Client: The target is a PadR family transcriptional regulator from Chloroflexota, possibly just one domain: MSKRRLPLEQTLLGFLMQEPMHGYDMHQQVEAELGQVWYMGISNIYGALKRLEQSDQVESTLVPQEGRPPRKVYQITPAGEQSFMDWLRQPVPVIREMRVEFPTKLYFFRALDLQGVDDLITAQEAVCREHVERLEHKAAQCAPHDINQLVFDFRRRQIEAIIDWLPTCGEEI

The starting minibinder is: MPEKLTDEEADKIVERIEKIVRENPGMSKDEFGSYLDYIMFAAPDFEDPDEIARMVDRAYREYERVQEERRRRRR

Predicted structure:
């Protein structure tokens, strides 16, 4: 099982889908638009920009200035656009990450005026129901009075609350 | 092949930025952003993103400290 990163890189690509900008502007945009969803420190943003540059998902231009260092303006590449759109269309596979990652996707569907949010919601519900089924199976495998029955039941109930919530997202986008 | 910035080299870059920030308490956010951008291009090619993040964190903390002190004095 691979570790998933938080969608920091994809969030930055999403802002760069709108226009080129430098790293400090991206920090301000994240705070203004996604501050209730995600706290994203400026150091993490600059680290992510370096990774995106190294993978050719963004490129940068140095703009000279009088009496101070050049500005480094980032712009998204075709590879970055494809990576962002592929990520945007996929449901969040790890349920505990939905609290941050799923609202972030909804934000970009709205901010970029994109089609397909209903398909994402349907796909997300399917992922959630697969997890419920696995938890039900695990609970059925437990010995009588095994504390793990309560653990799996608690997790199942959390996911069912998410499933109940998902239709409201389609009404608000 | 990738080369990494030494800890000593990273410290010197950040210390220079911290000094400039302390000496210019009226520095705008836009100007400070240019010094964060300097971290991005002063490092050798293929610099470690985690080292970049640590350098930016240090510079940002000093900028915020100076701005907080400046706000208190103006009140």
């Amino acid at each position: 099982m691979s570790k998933r990163r938080l969608p920091l890189e994809q969030t930055l690509l999403g802002f760069l889908m709108q226009e080129p900008m430098h790293g400090y502007d991206m920090h301000q945009q994240v705070e203004a638009e996604l501050g209730q969803v995600w706290y994203m420190g400026i150091s993490n943003i600059y680290g992510a920009l370096k990774r995106l540059e190294q993978s050719d998902q963004v490129e940068s231009t140095l703009v000279p200035q009088e009496g101070r260092p050049p500005r480094k303006v980032y712009q998204i590449t075709p590879a970055g656009e494809q990576s962002f759109m592929d990520w945007l269309r996929q449901p969040v596979p790890v349920i505990r990450e939905m609290r941050v990652e799923f609202p972030t996707k909804l934000y970009f569907f709205r901010a970029l005026d994109l089609q397909g949010v209903d398909d994402l919601i349907t796909a997300q519900e399917a992922v959630c129901r697969e997890h419920v089924e696995r938890l039900e199976h695990k609970a059925a495998q437990c010995a009588p009075h095994d504390i793990n029955q309560l653990v799996f039941d608690f997790r199942r109930r959390q996911i069912e609350a998410i499933i109940d919530w998902l239709p409201t997202c389609g009404e608000e986008i | 092949m990738p080369e990494k910035l030494t800890d000593e080299e990273a410290d010197k870059i950040v210390e220079r930025i911290e000094k400039i920030v302390r000496e210019n308490p009226g520095m705008s956010k836009d100007e400070f952003g240019s010094y964060l951008d300097y971290i991005m291009f002063a490092a050798p090619d293929f610099e470690d993103p985690d080292e970049i993040a640590r350098m930016v964190d240090r510079a940002y903390r000093e900028y915020e400290r100076v701005q907080e002190e400046r706000r208190r004095r103006r009140r």

Where do they meet?

Consultant: The binder's second and third helices cover a helical patch of the target containing Y24, I42, Y46 and K50. The second also reaches the target's loop at Q65, R68, P69 and P70, and strand residues L62, R71 and K72. All structures and binding effects here are computed, not measured.

Client: What do Y38P and V56Y do to the binder?

Consultant: Y38 rests on target P69, and V56 on I42, S43 and Y46. This design is predicted to bind far worse. P38 shifts to P70, Y56 keeps only Y46, and binder F32 and L36 leave Y24. Proline may distort the helix, or tyrosine may be too bulky.

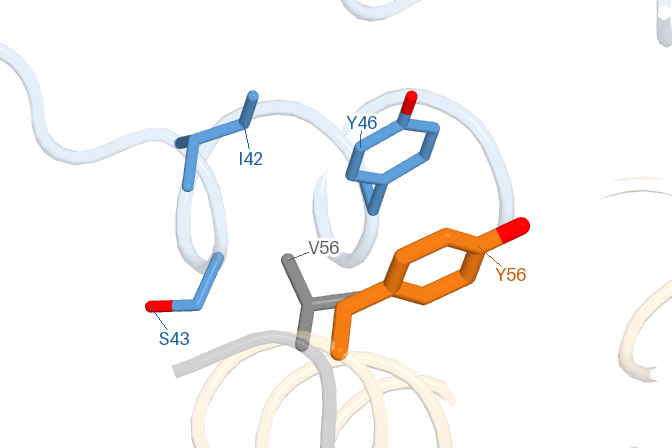
V56Y beside target I42, S43 and Y46, with the old side chain gray, the new orange and target residues blue. These views use one predicted model apiece and draw its polar contacts as dashes; some don't hold up in repeat predictions, and the text doesn't count them.

Client: How about L36N with Y38F?

Consultant: L36 lies against target Y24, I42 and Y46, and Y38 against P69. The modelled interface deteriorates sharply. N36 retains just Y46, and F38 has no stable partner. Polar asparagine probably suits this hydrophobic patch poorly, though either mutation could contribute.

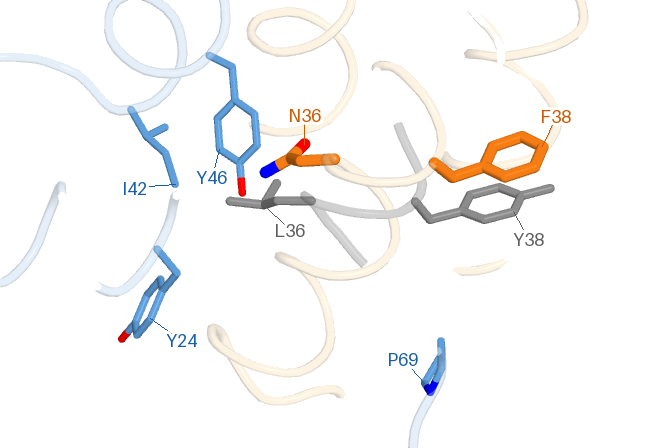
L36N and Y38F with target Y24, I42, Y46 and P69.

Client: And D57A with Y63D?

Consultant: Both sit in the third helix, D57 grazing target S43 and Y63 grazing Y24. The design comes out far behind in the prediction, with no reliable placement on the target. Such faint contacts do not explain that.

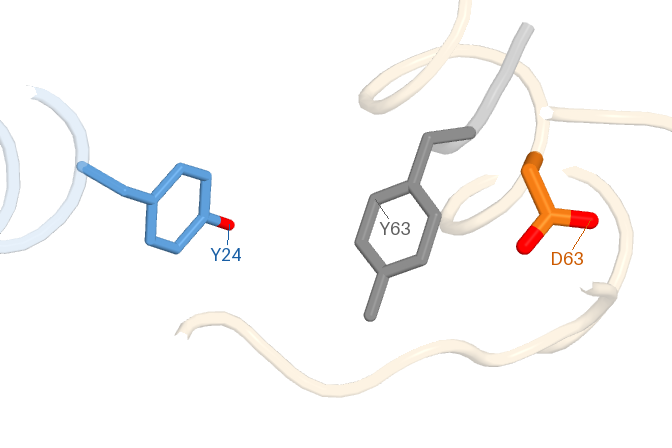
Y63D near target Y24, overlaid on the earlier pose.

Client: What about V56I and Y63F?

Consultant: V56 meets target I42, S43 and Y46, while Y63 skims Y24. The modelled interface improves, making this the current lead. Both new residues keep the same partners, although binder M40 loses L49 and I52 loses Y46. Added hydrophobicity may help, but the contacts offer no clear explanation.

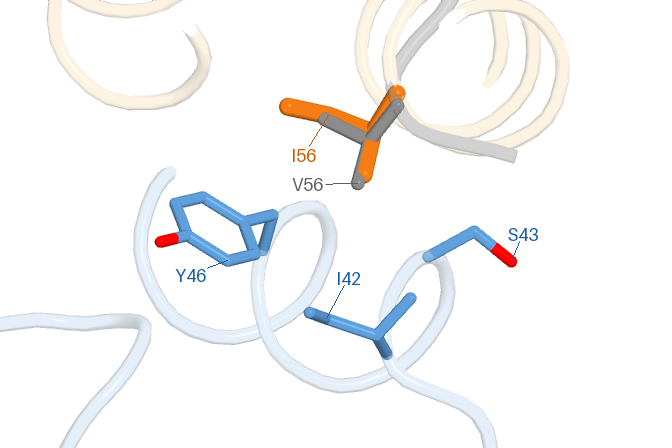
V56I against target I42, S43 and Y46.

Client: Starting from that, K29R and L36I?

Consultant: K29 leans on target Y24, and L36 spans Y24, I42 and Y46. Predicted binding is much weaker. R29 still reaches Y24, but I36 keeps only Y46, as asparagine did, and binder I56 loses I42. Leucine's shape may matter as well as its hydrophobicity.

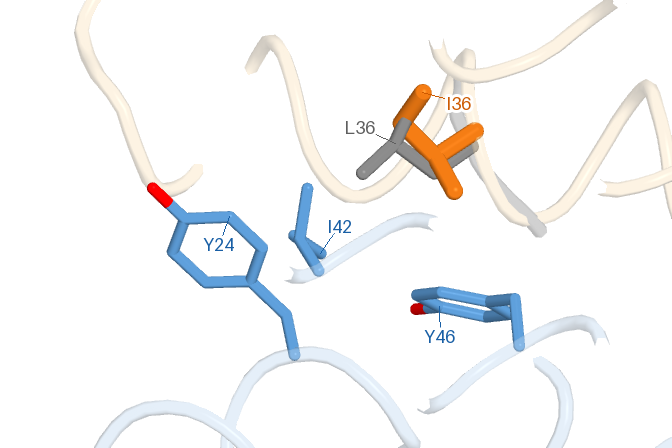
L36I with target Y24, I42 and Y46.

Client: What happens with P44K and P49S?

Consultant: P44, in a binder loop, hydrogen-bonds through its backbone to target K50. P49, in the third helix, sits against G47, K50 and R51. The design is inferior by the score. K44 only brushes K50, and S49 makes no lasting contact. The rigid prolines may hold this region in shape.

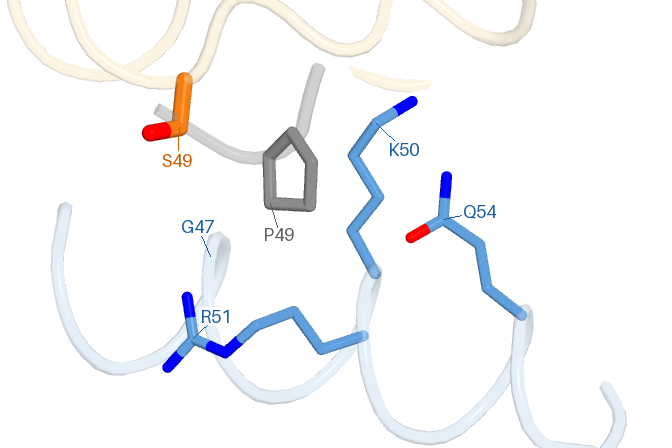
P49S near target G47, K50, R51 and Q54.

Client: And D37P with Y60V?

Consultant: D37 forms a salt bridge with target R71 and a hydrogen bond to K72's backbone, while Y60 touches I42. The pair is predicted to bind far worse, and its position on the target is uncertain. Proline removes the charge and may bend the helix, while valine may fall short of I42.

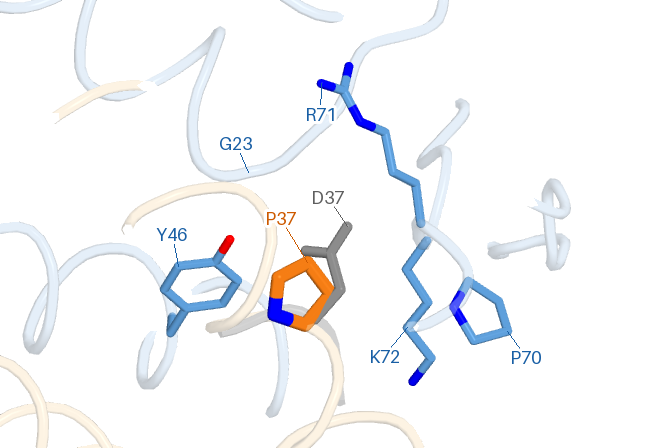
D37P among target G23, Y46, P70, R71 and K72.

Client: How do D30E and S34E fare?

Consultant: D30 pairs with target R68 and R71, close to the like-charged D25, and S34 hydrogen-bonds to Q65. They come out well behind in the prediction. E34 keeps Q65 and gains a salt bridge to R68, but E30 loses both its bridges. The acids may compete for the arginines.

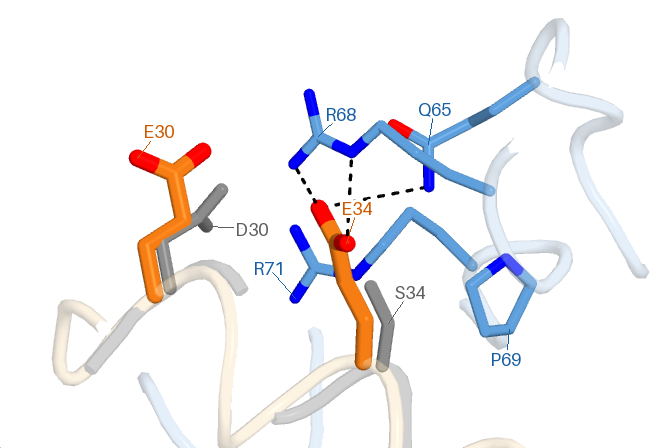
S34E and D30E with target Q65, R68, P69 and R71.

Client: Suppose D30E comes with I56V instead?

Consultant: D30 has those two salt bridges, and I56 covers target I42, S43 and Y46. Predicted binding is about unchanged, so the current lead stays. E30 merely grazes R68, while V56 keeps all three partners. Both mutations appear tolerable, which points to S34E, or its pairing with D30E, as the previous design's problem.

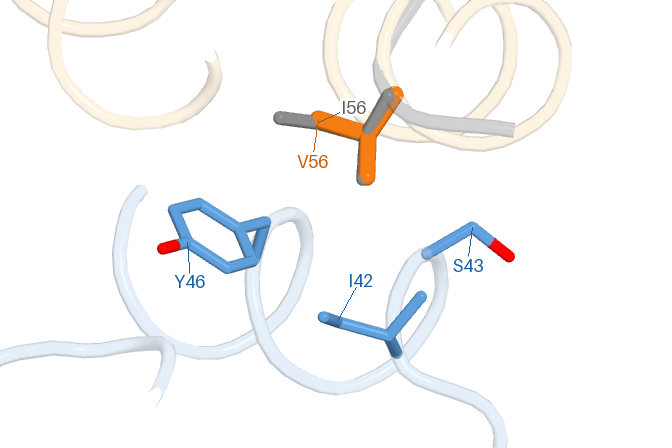
I56V beside target I42, S43 and Y46.

Client: What about M40F and F41P?

Consultant: M40 nestles among target Y46, K50 and K72, and F41 lies on L62 and P70. The design is far inferior by the score, without a dependable binding pose. A rigid ring may not fit where methionine flexes, and proline could disrupt the end of the second helix.

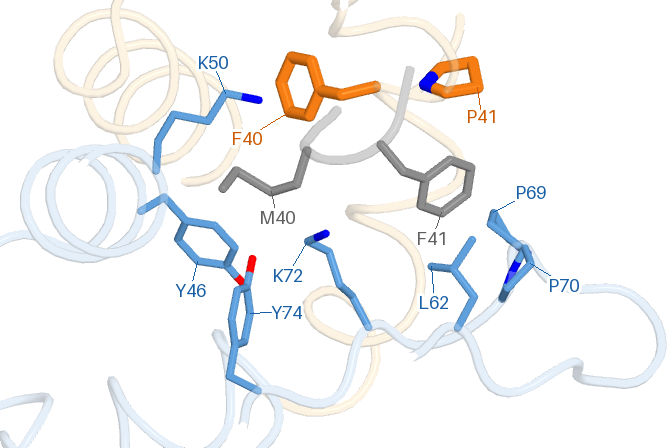
M40F and F41P, overlaid on the earlier pose, near target Y46, K50, L62, P70 and K72.

Client: And E31S with F41M?

Consultant: E31 rests against target R68, and F41 against L62 and P70. The design comes out roughly level in the prediction and is not carried forward. Both replacements keep those contacts, suggesting that a flexible hydrophobic chain can stand in for the ring at 41.

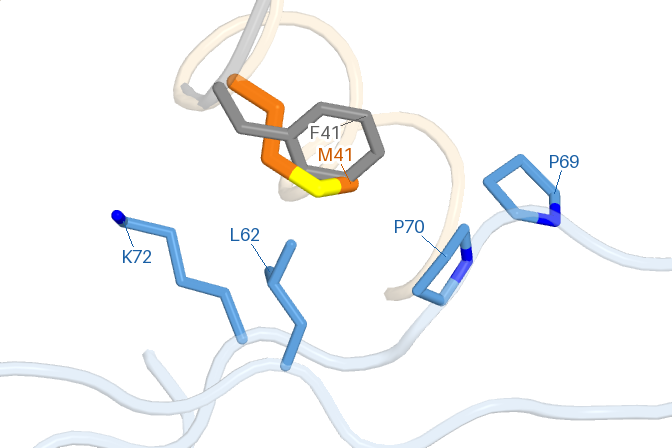
F41M with target L62, P69, P70 and K72.

Client: What do S34D and D50E do?

Consultant: S34 hydrogen-bonds to target Q65, and D50 skims R51. The modelled interface deteriorates greatly. D34 keeps Q65 and adds salt bridges to R68 and R71, while E50 has no persistent contact. The contacts do not explain the loss, but both acids at 34 accompany setbacks, perhaps by crowding an already acidic helix.

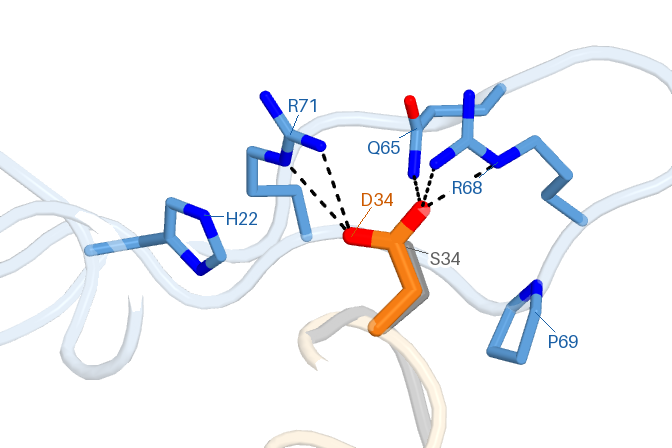
S34D near target H22, Q65, R68, P69 and R71.

Client: How about D37F and D57N?

Consultant: D37 engages target R71 and K72, and D57 lightly touches S43. Predicted binding is far weaker, and the binder has no convincing placement. Phenylalanine, like proline, cannot supply aspartate's polar bonds, a plausible cause. However, D57 also changes in another design with an uncertain pose, so it may matter too.

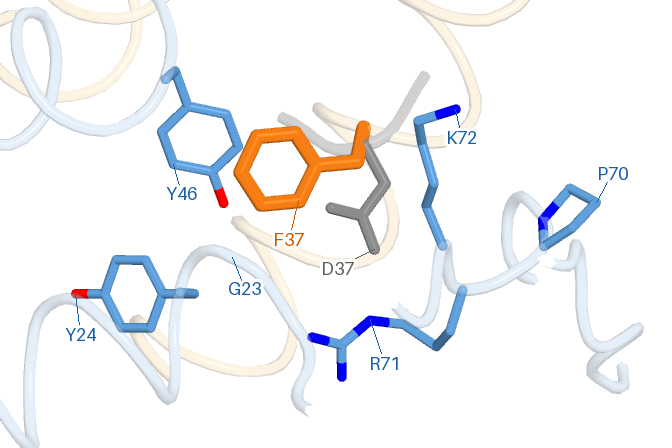
D37F, overlaid on the earlier pose, near target Y46, P70, R71 and K72.

Client: And D30E with M40Q?

Consultant: D30 bridges to target R68 and R71, and M40 contacts Y46, K50 and K72. This design is predicted to bind much worse. E30 keeps R71, while Q40 stays on Y46 and hydrogen-bonds to its backbone but loses both lysines. Since D30E is tolerated elsewhere, the likelier cause is losing methionine's nonpolar contact with the lysine stems.

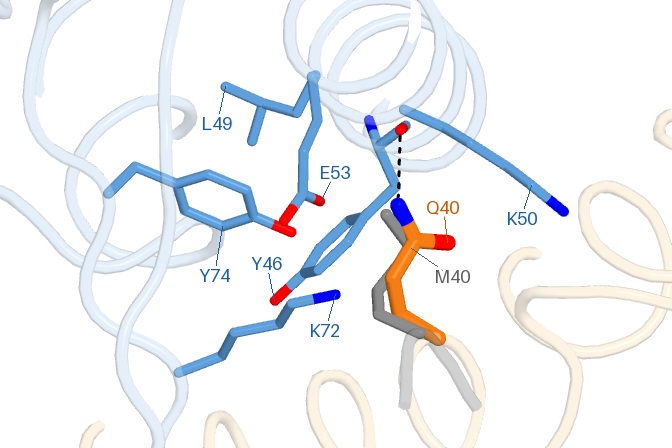
M40Q among target Y46, L49, K50, E53, K72 and Y74.

Client: What of Y35F and F41D?

Consultant: Y35 lies on target P69, and F41 on L62 and P70. The pair comes out far behind in the prediction. F35 loses its hold, D41 only brushes L62 and K72, and binder S34 lets go of Q65. A short, charged side chain probably cannot cover the nonpolar spot that phenylalanine and methionine both reach.

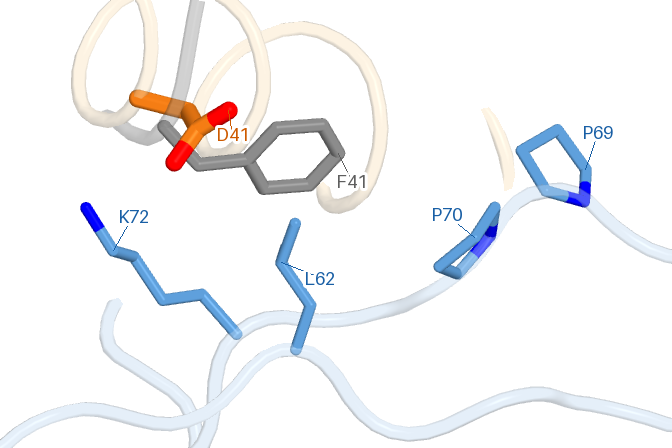
F41D with target L62, P69, P70 and K72.

Client: And Y35F alongside E31D?

Consultant: Y35 contacts target P69, and E31 contacts R68. By the score, this is greatly inferior. D31 gains a salt bridge to R68, but F35 again slips off P69. With serine tolerated at 31, suspicion falls on losing the tyrosine hydroxyl, though no mutation here is isolated.

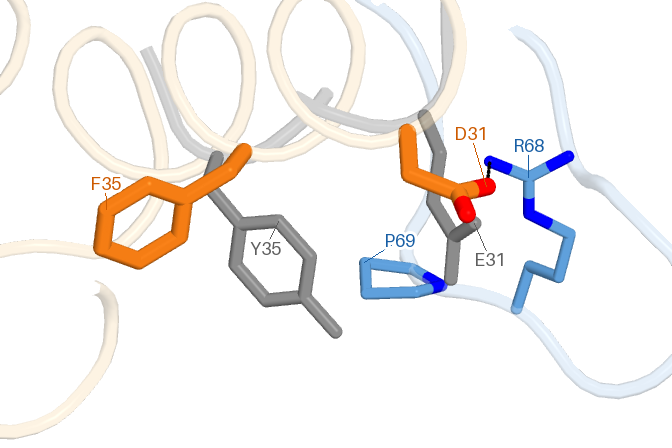
E31D and Y35F beside target R68 and P69.

Client: What happens with K29E and F46N?

Consultant: K29 rests on target Y24, and F46, in the binder's loop, grazes Q54. Predicted binding is stronger, and this becomes the current lead. E29 keeps Y24 and adds a hydrogen bond to Q28, while N46 still grazes Q54 and binder L36 loses I42. The new bond may help, as may a more polar loop, but their shares cannot be separated.

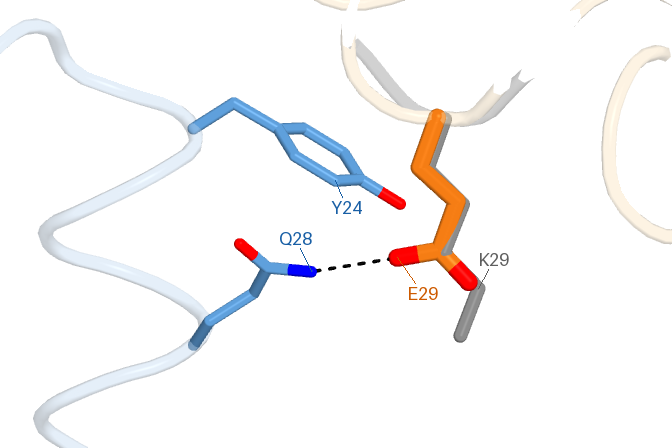
K29E with target Y24 and Q28.

Client: From there, Y35E and P49K?

Consultant: Y35 sits on target P69, and P49 on G47, K50 and R51. The modelled interface deteriorates badly. E35 only skims R68 and P69, K49 finds no stable partner, and binder D37 leaves K72. Losing two snugly placed rings probably hurts, and lysine may be repelled by the basic patch.

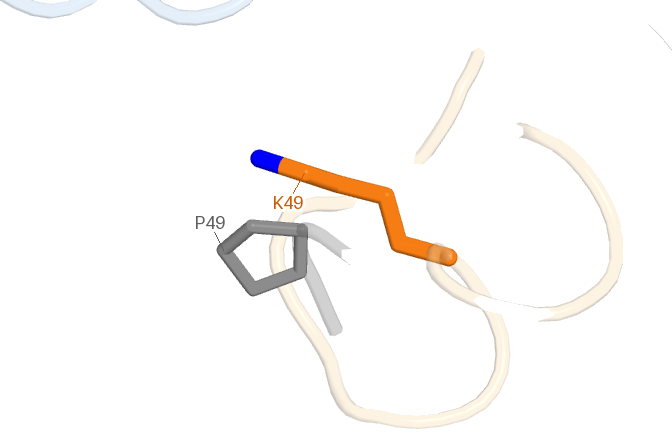
P49K, with the old binder overlaid on the new pose and no target residue close enough to draw.

Client: Which design is best overall?

Consultant: The one carrying K29E, F46N, V56I and Y63F, which is predicted to bind far better than the start, with a confidently modelled interface: MPEKLTDEEADKIVERIEKIVRENPGMSEDEFGSYLDYIMFAAPDNEDPDEIARMIDRAYREFERVQEERRRRRR

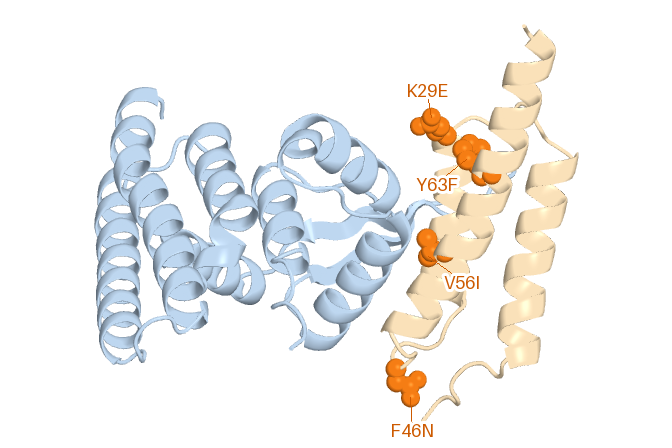
The final complex, with the target pale blue, the binder pale orange and changed side chains as orange spheres.

Client: So what does this target want?

Consultant: The predictions favor a hydrophobic center on the binder: leucine at 36 against target Y24 and Y46, methionine at 40 against Y46, K50 and K72, and isoleucine or valine at 56 against I42, S43 and Y46. Around it, they favor tyrosine at 35 on P69, phenylalanine or methionine at 41 on L62 and P70, and proline at 49 beside G47. The preferred polar residues are aspartate at 37 by R71 and K72, serine at 34 by Q65, and possibly glutamate at 29 by Q28.

Since the mutations come in pairs, these preferences are inferences. The predictions argue against prolines within the second helix, polar replacements at 36, 40 or 41, bulky rings at 40 or 56, and acids at 34, even when they add salt bridges.